The target is the bacterial UPF0225 protein A3738_04075, or possibly one domain of it: MNPSCPCGSDCSYEQCCGAIHSGRREAQTAEQLMRSRYSAFVKNDLDYLVHSWHPSHRPNDLKLEETNWIGLKIIETRLGQKDDEEGWVHFVARYKVNGKAEKIVENSHFSRIDGRWVYVEAQSND

The starting design is an 83-residue minibinder: VNEIEEFRRFMERLFRRFRRRGGRSRRVRLSMSELMMLLRFRRFFRGNRSISKIMKKILKKRRFSSRDLRKLERRFRRFLRRQ

Computed backbone of the complex, before any changes:
Amino acid sequence: MNPSCPCGSDCSYEQCCGAIHSGRREAQTAEQLMRSRYSAFVKNDLDYLVHSWHPSHRPNDLKLEETNWIGLKIIETRLGQKDDEEGWVHFVARYKVNGKAEKIVENSHFSRIDGRWVYVEAQSND
Amino acid sequence: VNEIEEFRRFMERLFRRFRRRGGRSRRVRLSMSELMMLLRFRRFFRGNRSISKIMKKILKKRRFSSRDLRKLERRFRRFLRRQ
């Protein structure tokens, strides 16, 4: 049995975010891209995070801290469908530090660059 | 690579983002990447009292007034001068 995808989908990692990480599939929606980036944070896949980031907004010194991510919940999306040029995904990501559960809330902006979805930035408000 | 210079660049970006919202009090919401970078620097500068105070406020406080933010920026710049 293949491991479940960290993003919380019902599919295996290999058939879900793993297919996107390997380049076998492209994210078709902003939500799919966001889920693939969450899984990349879980797996410490810095190369994928850099690849999926809008070049004008990407920090040039990004380094990952090993973090115990324990769940993702999509709250809502705005635009970000197959034919859209922009999208927003509002989510909660939960993690553990020193045995205590914490969370972050992000409303993420995504756009297309040369036809592919990329992460732009976190919006300052919800 | 120079961890101090990386820290400086990251914190300047973070403070700039916090200031873009305008208003008297700003809700602080970290992105996943900002959180991971903060946790990395918190671990790297473990034991430094000034940095520990900065990190605690950023990770814990949900809102900053402009005055609060200026105080954090001054503490951050004082740390940099000691380096």
């Amino acid at each position: 049995m293949n491991p479940s995808c960290p993003c919380g989908s019902d599919c295996s990692y290999e058939q879900c975010c793993g297919a996107i990480h390997s380049g076998r599939r492209e994210a078709q929606t902003a939500e799919q891209l966001m889920r693939s980036r969450y899984s990349a944070f879980v797996k410490n896949d810095l190369d994928y995070l850099v690849h999926s980031w809008h070049p004008s907004h990407r920090p040039n010194d990004l380094k990952l801290e090993e973090t115990n991510w324990i769940g993702l919940k999509i709250i809502e999306t705005r635009l970000g469908q197959k034919d859209d040029e922009e999208g927003w995904v509002h989510f909660v990501a939960r993690y553990k530090v020193n045995g205590k559960a914490e969370k972050i809330v992000e409303n993420s902006h995504f756009s297309r660059i040369d036809g592919r979805w990329v992460y732009v930035e976190a919006q300052s408000n919800d | 690579v120079n961890e101090i210079e990386e820290f400086r660049r990251f914190m300047e970006r973070l403070f700039r983002r916090f200031r873009r919202r305008g208003g008297r009090s700003r809700r602080v919401r970290l992105s996943m990447s900002e959180l991971m970078m903060l946790l990395r620097f918190r671990r790297f500068f473990r034991g430094n009292r000034s940095i520990s105070k900065i990190m605690k406020k950023i990770l814990k406080k949900r809102r900053f007034s402009s005055r609060d933010l200026r105080k954090l920026e001054r503490r951050f710049r004082r740390f940099l001068r000691r380096q």

The site has a hydrophobic center that includes target Tyr38, Phe41, Trp69, Phe91 and Ile104. Beside it, a target loop carries charged Asp61, Lys63 and Glu65. The binder's second helix lies over the center, and both its first and second helices reach the loop.

All structures and binding outcomes here come from computed models of the complex, not from measurements. Each variant edits the baseline, meaning the best binder so far.

What follows from editing Arg29 to Thr and Met37 to Leu? Arg29, in a binder loop, rests on target Val105, and Met37, in the second helix, on target Leu62. Predicted affinity decreases sharply. The model finds no reliable placement for the binder, and neither edit can be singled out.

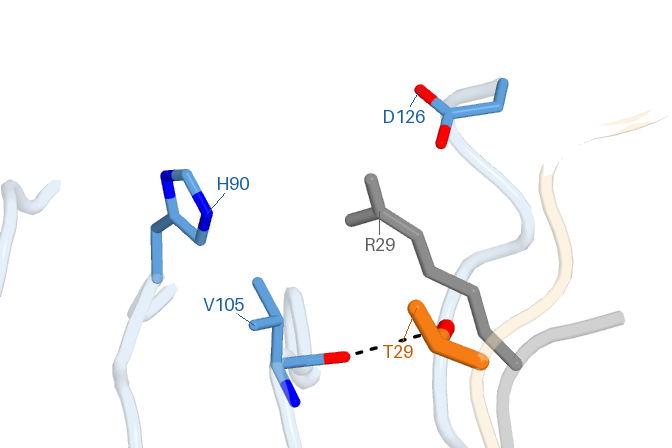
Arg29 to Thr, with the old side chain gray, the new one orange, and target His90, Val105 and Asp126 blue. Each close-up shows one of several predicted models, with close polar atoms joined by dashes; only those that persist from model to model count as bonds in the text.

How does Met32 to Asn fare? This second-helix methionine sits among target Tyr38, Phe41, Trp69, Phe91, Ala93 and Ile104, and its backbone hydrogen-bonds to target Glu106. The edit is predicted to impair binding severely, leaving the docking uncertain. A short, polar amide probably cannot fill this greasy pocket.

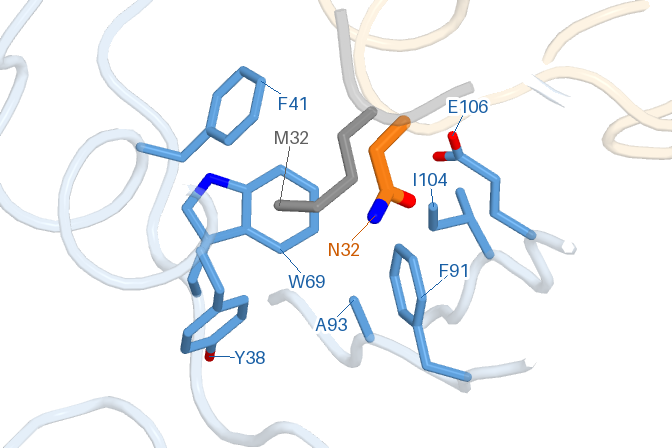
Met32 to Asn, overlaid on the earlier pose among target Tyr38, Phe41, Trp69 and Phe91.

Binder loop residue Leu30 grazes target Ile104 and Val105, so what does Leu30 to Phe do? Predicted binding is reduced. No dependable pose emerges, perhaps because the loop has trouble housing a rigid ring.

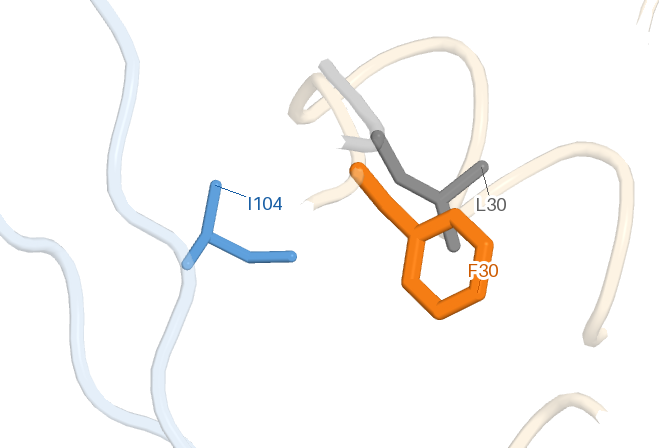
Leu30 to Phe beside target Ile104.

What about Asn2 to Ser with Met36 to Leu? Asn2, in the first helix, has no steady partner, while second-helix Met36 lies against target Phe41, Leu64, Glu65 and Trp69. The pair is predicted to be strongly deleterious. With two edits and no trustworthy pose, the cause stays open.

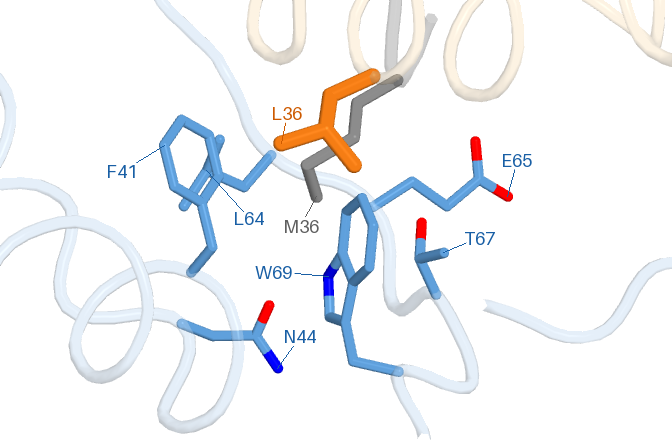
Met36 to Leu near target Phe41, Leu64, Glu65 and Trp69.

How does Leu30 to Gln fare, placing a polar group where leucine brushes target Ile104 and Val105? Predicted affinity decreases, and the binder's placement is unresolved. Since both phenylalanine and glutamine do worse, leucine's combination of size and hydrophobicity may support the loop.

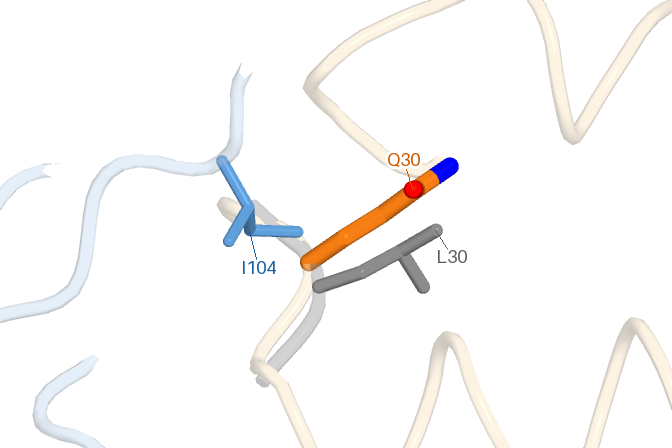
Leu30 to Gln beside target Ile104.

Arg40, in the binder's second helix, lies against target Lys63, a like charge. What comes of Arg40 to His? Predicted binding is greatly improved, and this variant becomes the baseline. His40 keeps the contact, and binder Arg17 gains hydrogen bonds to target Ser124. Mostly uncharged, histidine probably relieves repulsion while preserving packing.

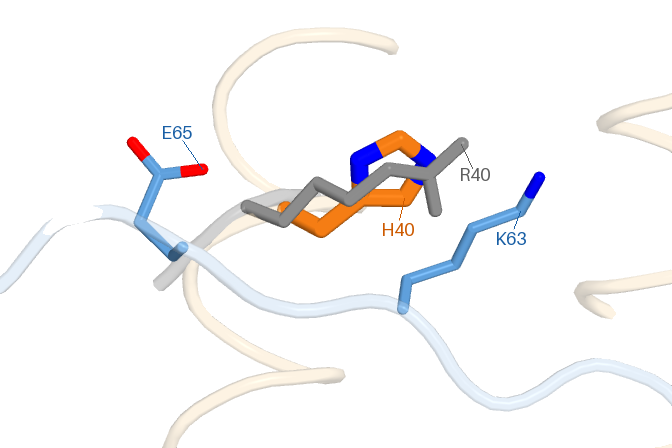
Arg40 to His near target Lys63 and Glu65.

What does Arg17 to His do at the first-helix position that now bonds to target Ser124? It is predicted to be neutral and is not kept. His17 packs against target Pro59 instead. Binder Arg13 and Arg20 gain salt bridges to target Asp61 and Glu121, while binder Glu6 loses its bridge to target Lys63, so the changes may cancel.

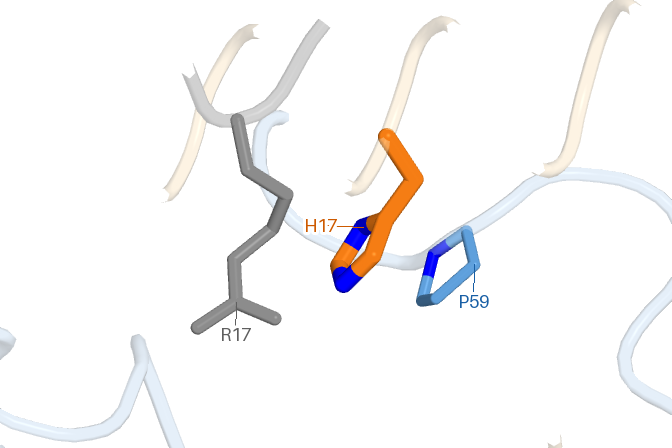
Arg17 to His near target Pro59, with the old binder overlaid on the new pose.

How do Arg20 to Pro and Arg29 to Phe fare together? First-helix Arg20 skims target Gln123, and Arg29 rests on target Val105. They are predicted to impair binding. Phe29 retains its partner, Pro20 has none, and binder Arg17 loses its bonds to target Ser124. Proline may disturb the helix, though its effect is not isolated.

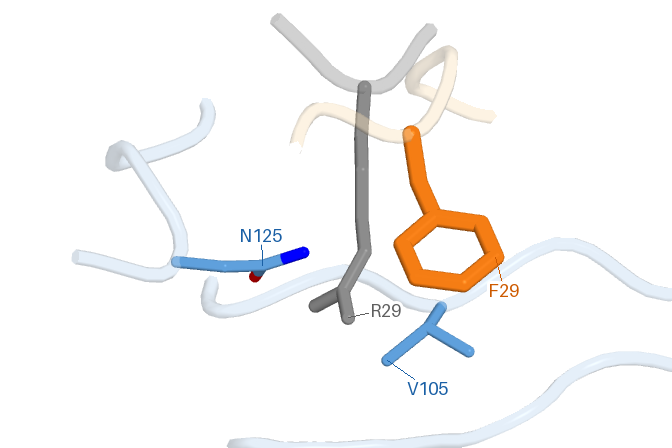
Arg29 to Phe near target Val105 and Asn125.

Binder loop residue Arg26 makes no lasting target contact, so what follows from Arg26 to Gly? Predicted binding is reduced. Gly26 makes none either, but binder Arg17 and Arg62 lose their bonds to target Ser124 and Glu102, respectively. Glycine may make the loop too flexible.

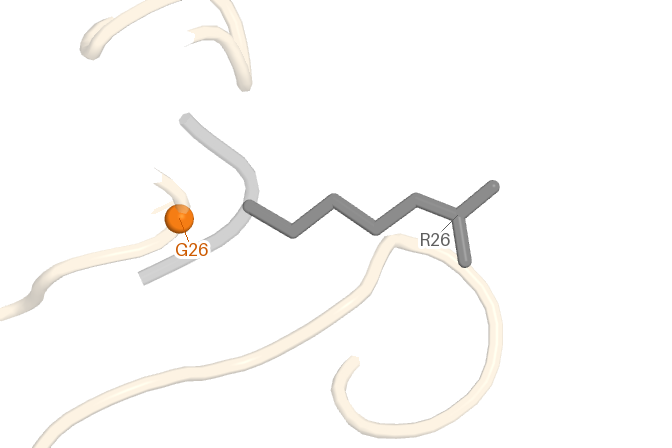
Arg26 to Gly, with no target residue close enough to draw.

And Arg24 to Tyr, at another loop position without a steady partner? Predicted affinity decreases markedly. Tyr24 also stays clear of the target, while binder Arg21 meets target Ser124 and binder Arg17 loses a hydrogen bond there. These small changes do not explain so large an effect.

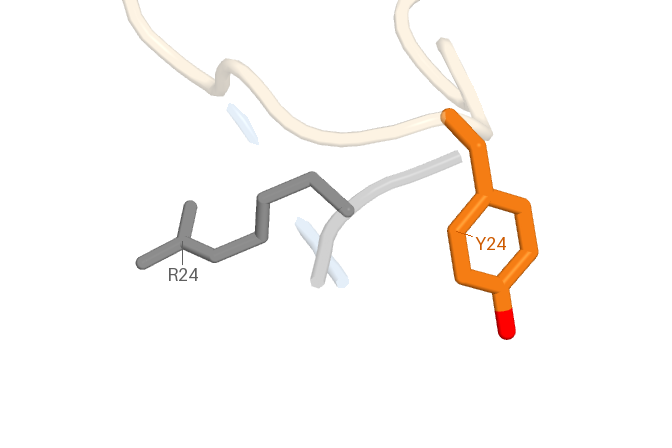
Arg24 to Tyr, with the old binder overlaid on the new pose and no target residue nearby.

What happens with Ser33 to Lys, where the second helix meets target Trp53? The edit is predicted to be highly deleterious. Lys33 reaches target Trp53 and Pro59, the binder shifts, and its Glu6 loses the salt bridge to target Lys63. A long, charged side chain probably fits poorly in the space serine occupies.

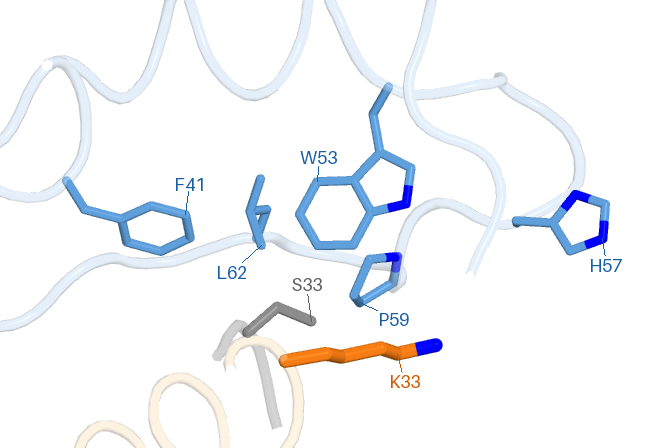
Ser33 to Lys among target Phe41, Trp53, His57, Pro59 and Leu62.

What does Arg20 to Leu do, given arginine's faint contact with target Gln123? It is predicted to impair binding. Leu20 finds no steady partner, and binder Arg17 loses its backbone hydrogen bond to target Ser124. This edge may prefer a long polar residue.

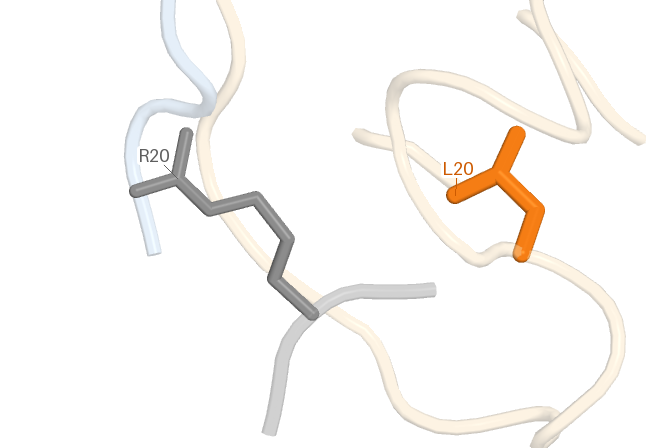
Arg20 to Leu, with the old binder overlaid on the new pose and no target residue nearby.

In the binder, first-helix Arg9 forms a salt bridge with target Asp61, and Arg29 touches target Val105. How do Arg9 to Asn and Arg29 to Glu fare? Predicted affinity decreases. Asn9 loses the bridge, Glu29 keeps the packing, and binder Arg17 and Arg62 lose bonds to target Ser124 and Glu102. Charge reversal near the target's acidic end may contribute, but the edits cannot be separated.

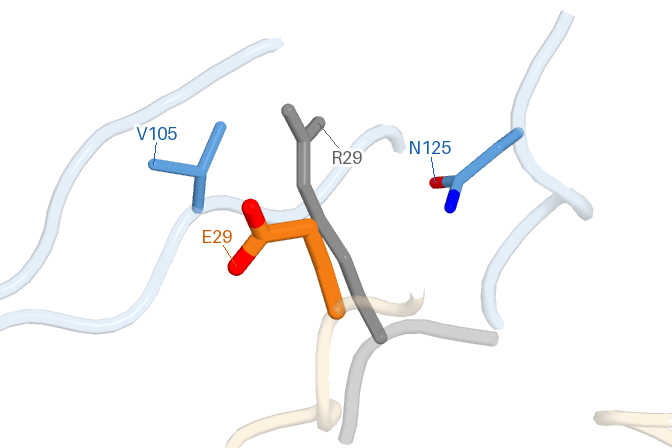
Arg29 to Glu near target Val105 and Asn125.

How does Leu30 to Gln behave on the His40 baseline, where leucine still grazes target Ile104 and Val105? Predicted binding is again reduced. Gln30 keeps those faint contacts, but binder Arg17 loses its bonds to target Ser124, consistent with an indirect effect on loop shape.

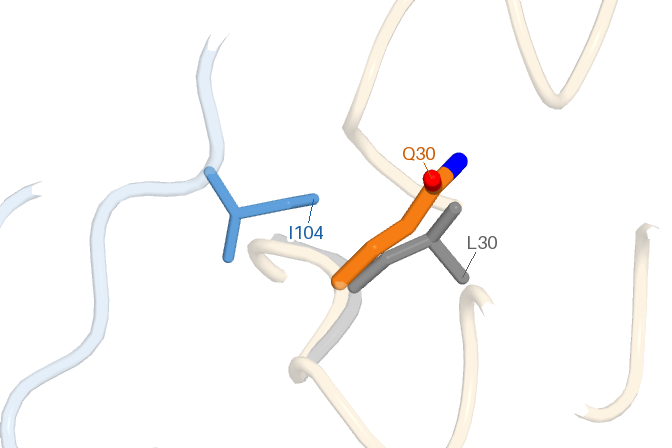
Leu30 to Gln next to target Ile104.

What comes of Val28 to Ala with Leu39 to Thr? Loop residue Val28 lies on target Ser124, and second-helix Leu39 on target Glu65. Predicted binding is essentially unchanged, so the baseline stays. Ala28 only brushes its partner, Thr39 keeps its contact, and binder Met36 gains a backbone hydrogen bond with target Glu65. Neither position seems to need its full bulk.

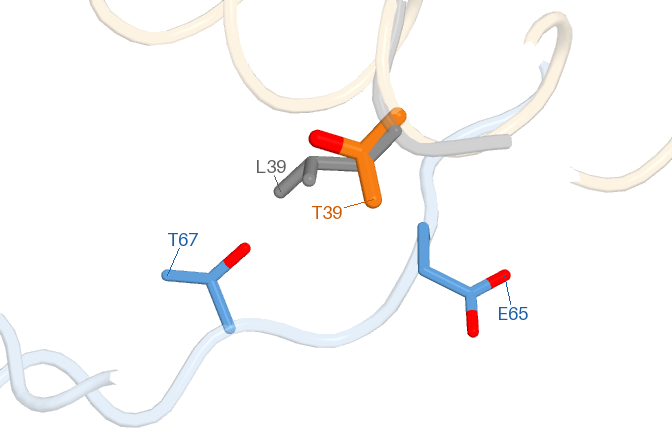
Leu39 to Thr near target Glu65 and Thr67.

What if Arg17 to His accompanies Ser25 to Gly? Arg17 hydrogen-bonds to target Ser124, while loop residue Ser25 has no regular partner. The combination is predicted to be deleterious. His17 scarcely reaches that serine, and Gly25 makes no steady contact. Because His17 alone appears neutral, the glycine is the likelier cause, possibly by loosening the loop.

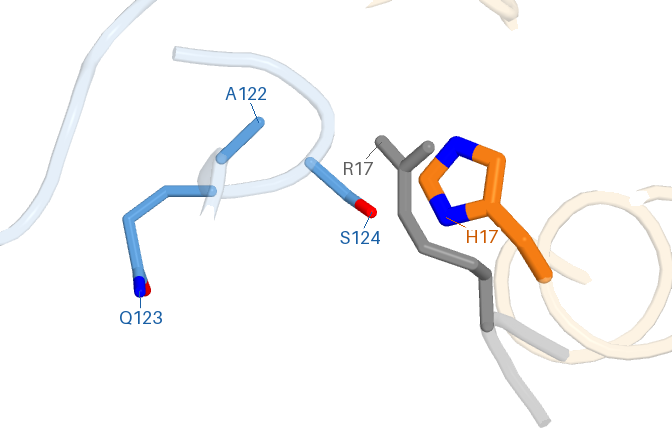
Arg17 to His near target Ala122, Gln123 and Ser124.

What does Met36 to Leu do alone, with methionine now touching target Phe41, Leu64, Glu65, Thr67 and Trp69? It is predicted to be neutral and is not adopted. Leu36 preserves most of the packing and forms a backbone hydrogen bond with target Glu65. Either hydrophobic residue seems to serve here, so the earlier paired loss may reflect Asn2 to Ser or the different baseline.

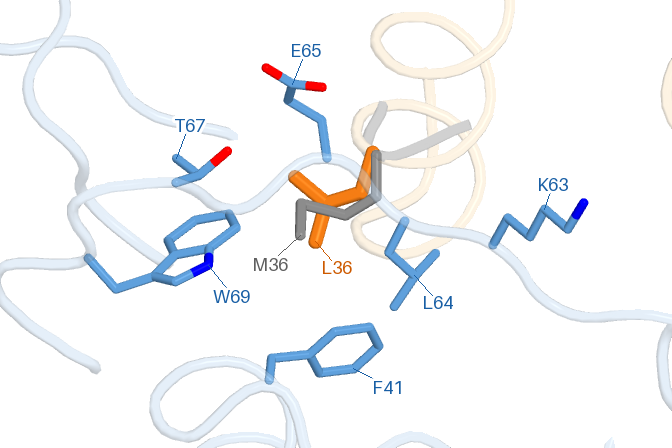
Met36 to Leu among target Phe41, Leu64, Glu65, Thr67 and Trp69.

How does Arg29 to Tyr fare, replacing the arginine that rests on target Val105? Predicted binding is greatly reduced. Tyr29 spreads across target Lys103, Ile104 and Val105, but the binder's first helix loses interactions with target Lys63, Pro59 and Ser124. The ring may gain local packing at the expense of the wider fit.

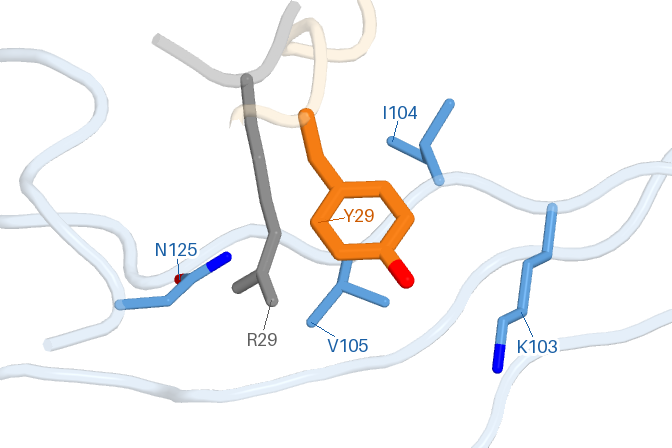
Arg29 to Tyr beside target Lys103, Ile104, Val105 and Asn125.

What follows from Arg9 to Ser and Arg13 to His in the first helix? Arg9 pairs with target Asp61, while Arg13 touches target Pro59 and hydrogen-bonds to the backbone of target His57. Predicted affinity increases, and both edits are kept. Ser9 grazes target Asn60 and Asp61, and His13 stays on target Pro59. Binder Arg17 trades target Ser124 for the backbone of target Ala122, and binder Glu6 and Arg20 gain packing on target Lys63 and His57. Shorter side chains may let the helix settle better, though neither edit can be credited alone.

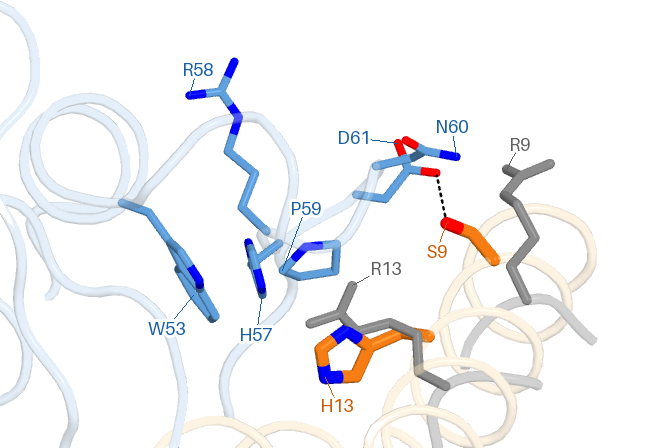
Arg9 to Ser and Arg13 to His near target His57, Pro59, Asn60 and Asp61.

The best design combines Arg40 to His, Arg9 to Ser and Arg13 to His, with predicted binding greatly improved over the start: VNEIEEFRSFMEHLFRRFRRRGGRSRRVRLSMSELMMLLHFRRFFRGNRSISKIMKKILKKRRFSSRDLRKLERRFRRFLRRQ

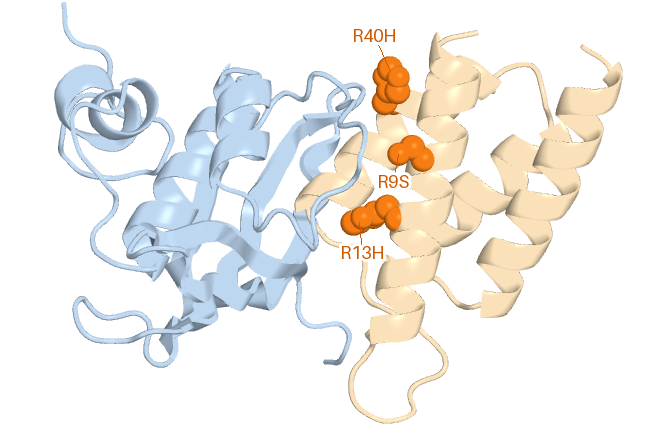
The final complex, with the target pale blue, the binder pale orange and the edited side chains as orange spheres.

Against this target, the predictions favor a hydrophobic second helix, with Met32 in the aromatic pocket, methionine or leucine at 36 against target Phe41 and Trp69, and small Ser33 beside target Trp53. Along the charged loop, they favor histidine over arginine at binder position 40, facing target Lys63, while binder Glu6 and Arg43 form modelled salt bridges with target Lys63 and Glu65. In the first helix, they favor the compact Ser9 and His13 pair and keeping Arg20, which ends up paired with target Glu121.

The binder's loop is predicted to do best with Leu30 and Arg29 retained, the latter bridging to target Asp126 in the final model. The edits to avoid are a short polar residue at 32, a long charged one at 33, aromatic rings at 24, 29 or 30, and glycine at 26 and probably 25, even though some of these positions make no steady contact with the target.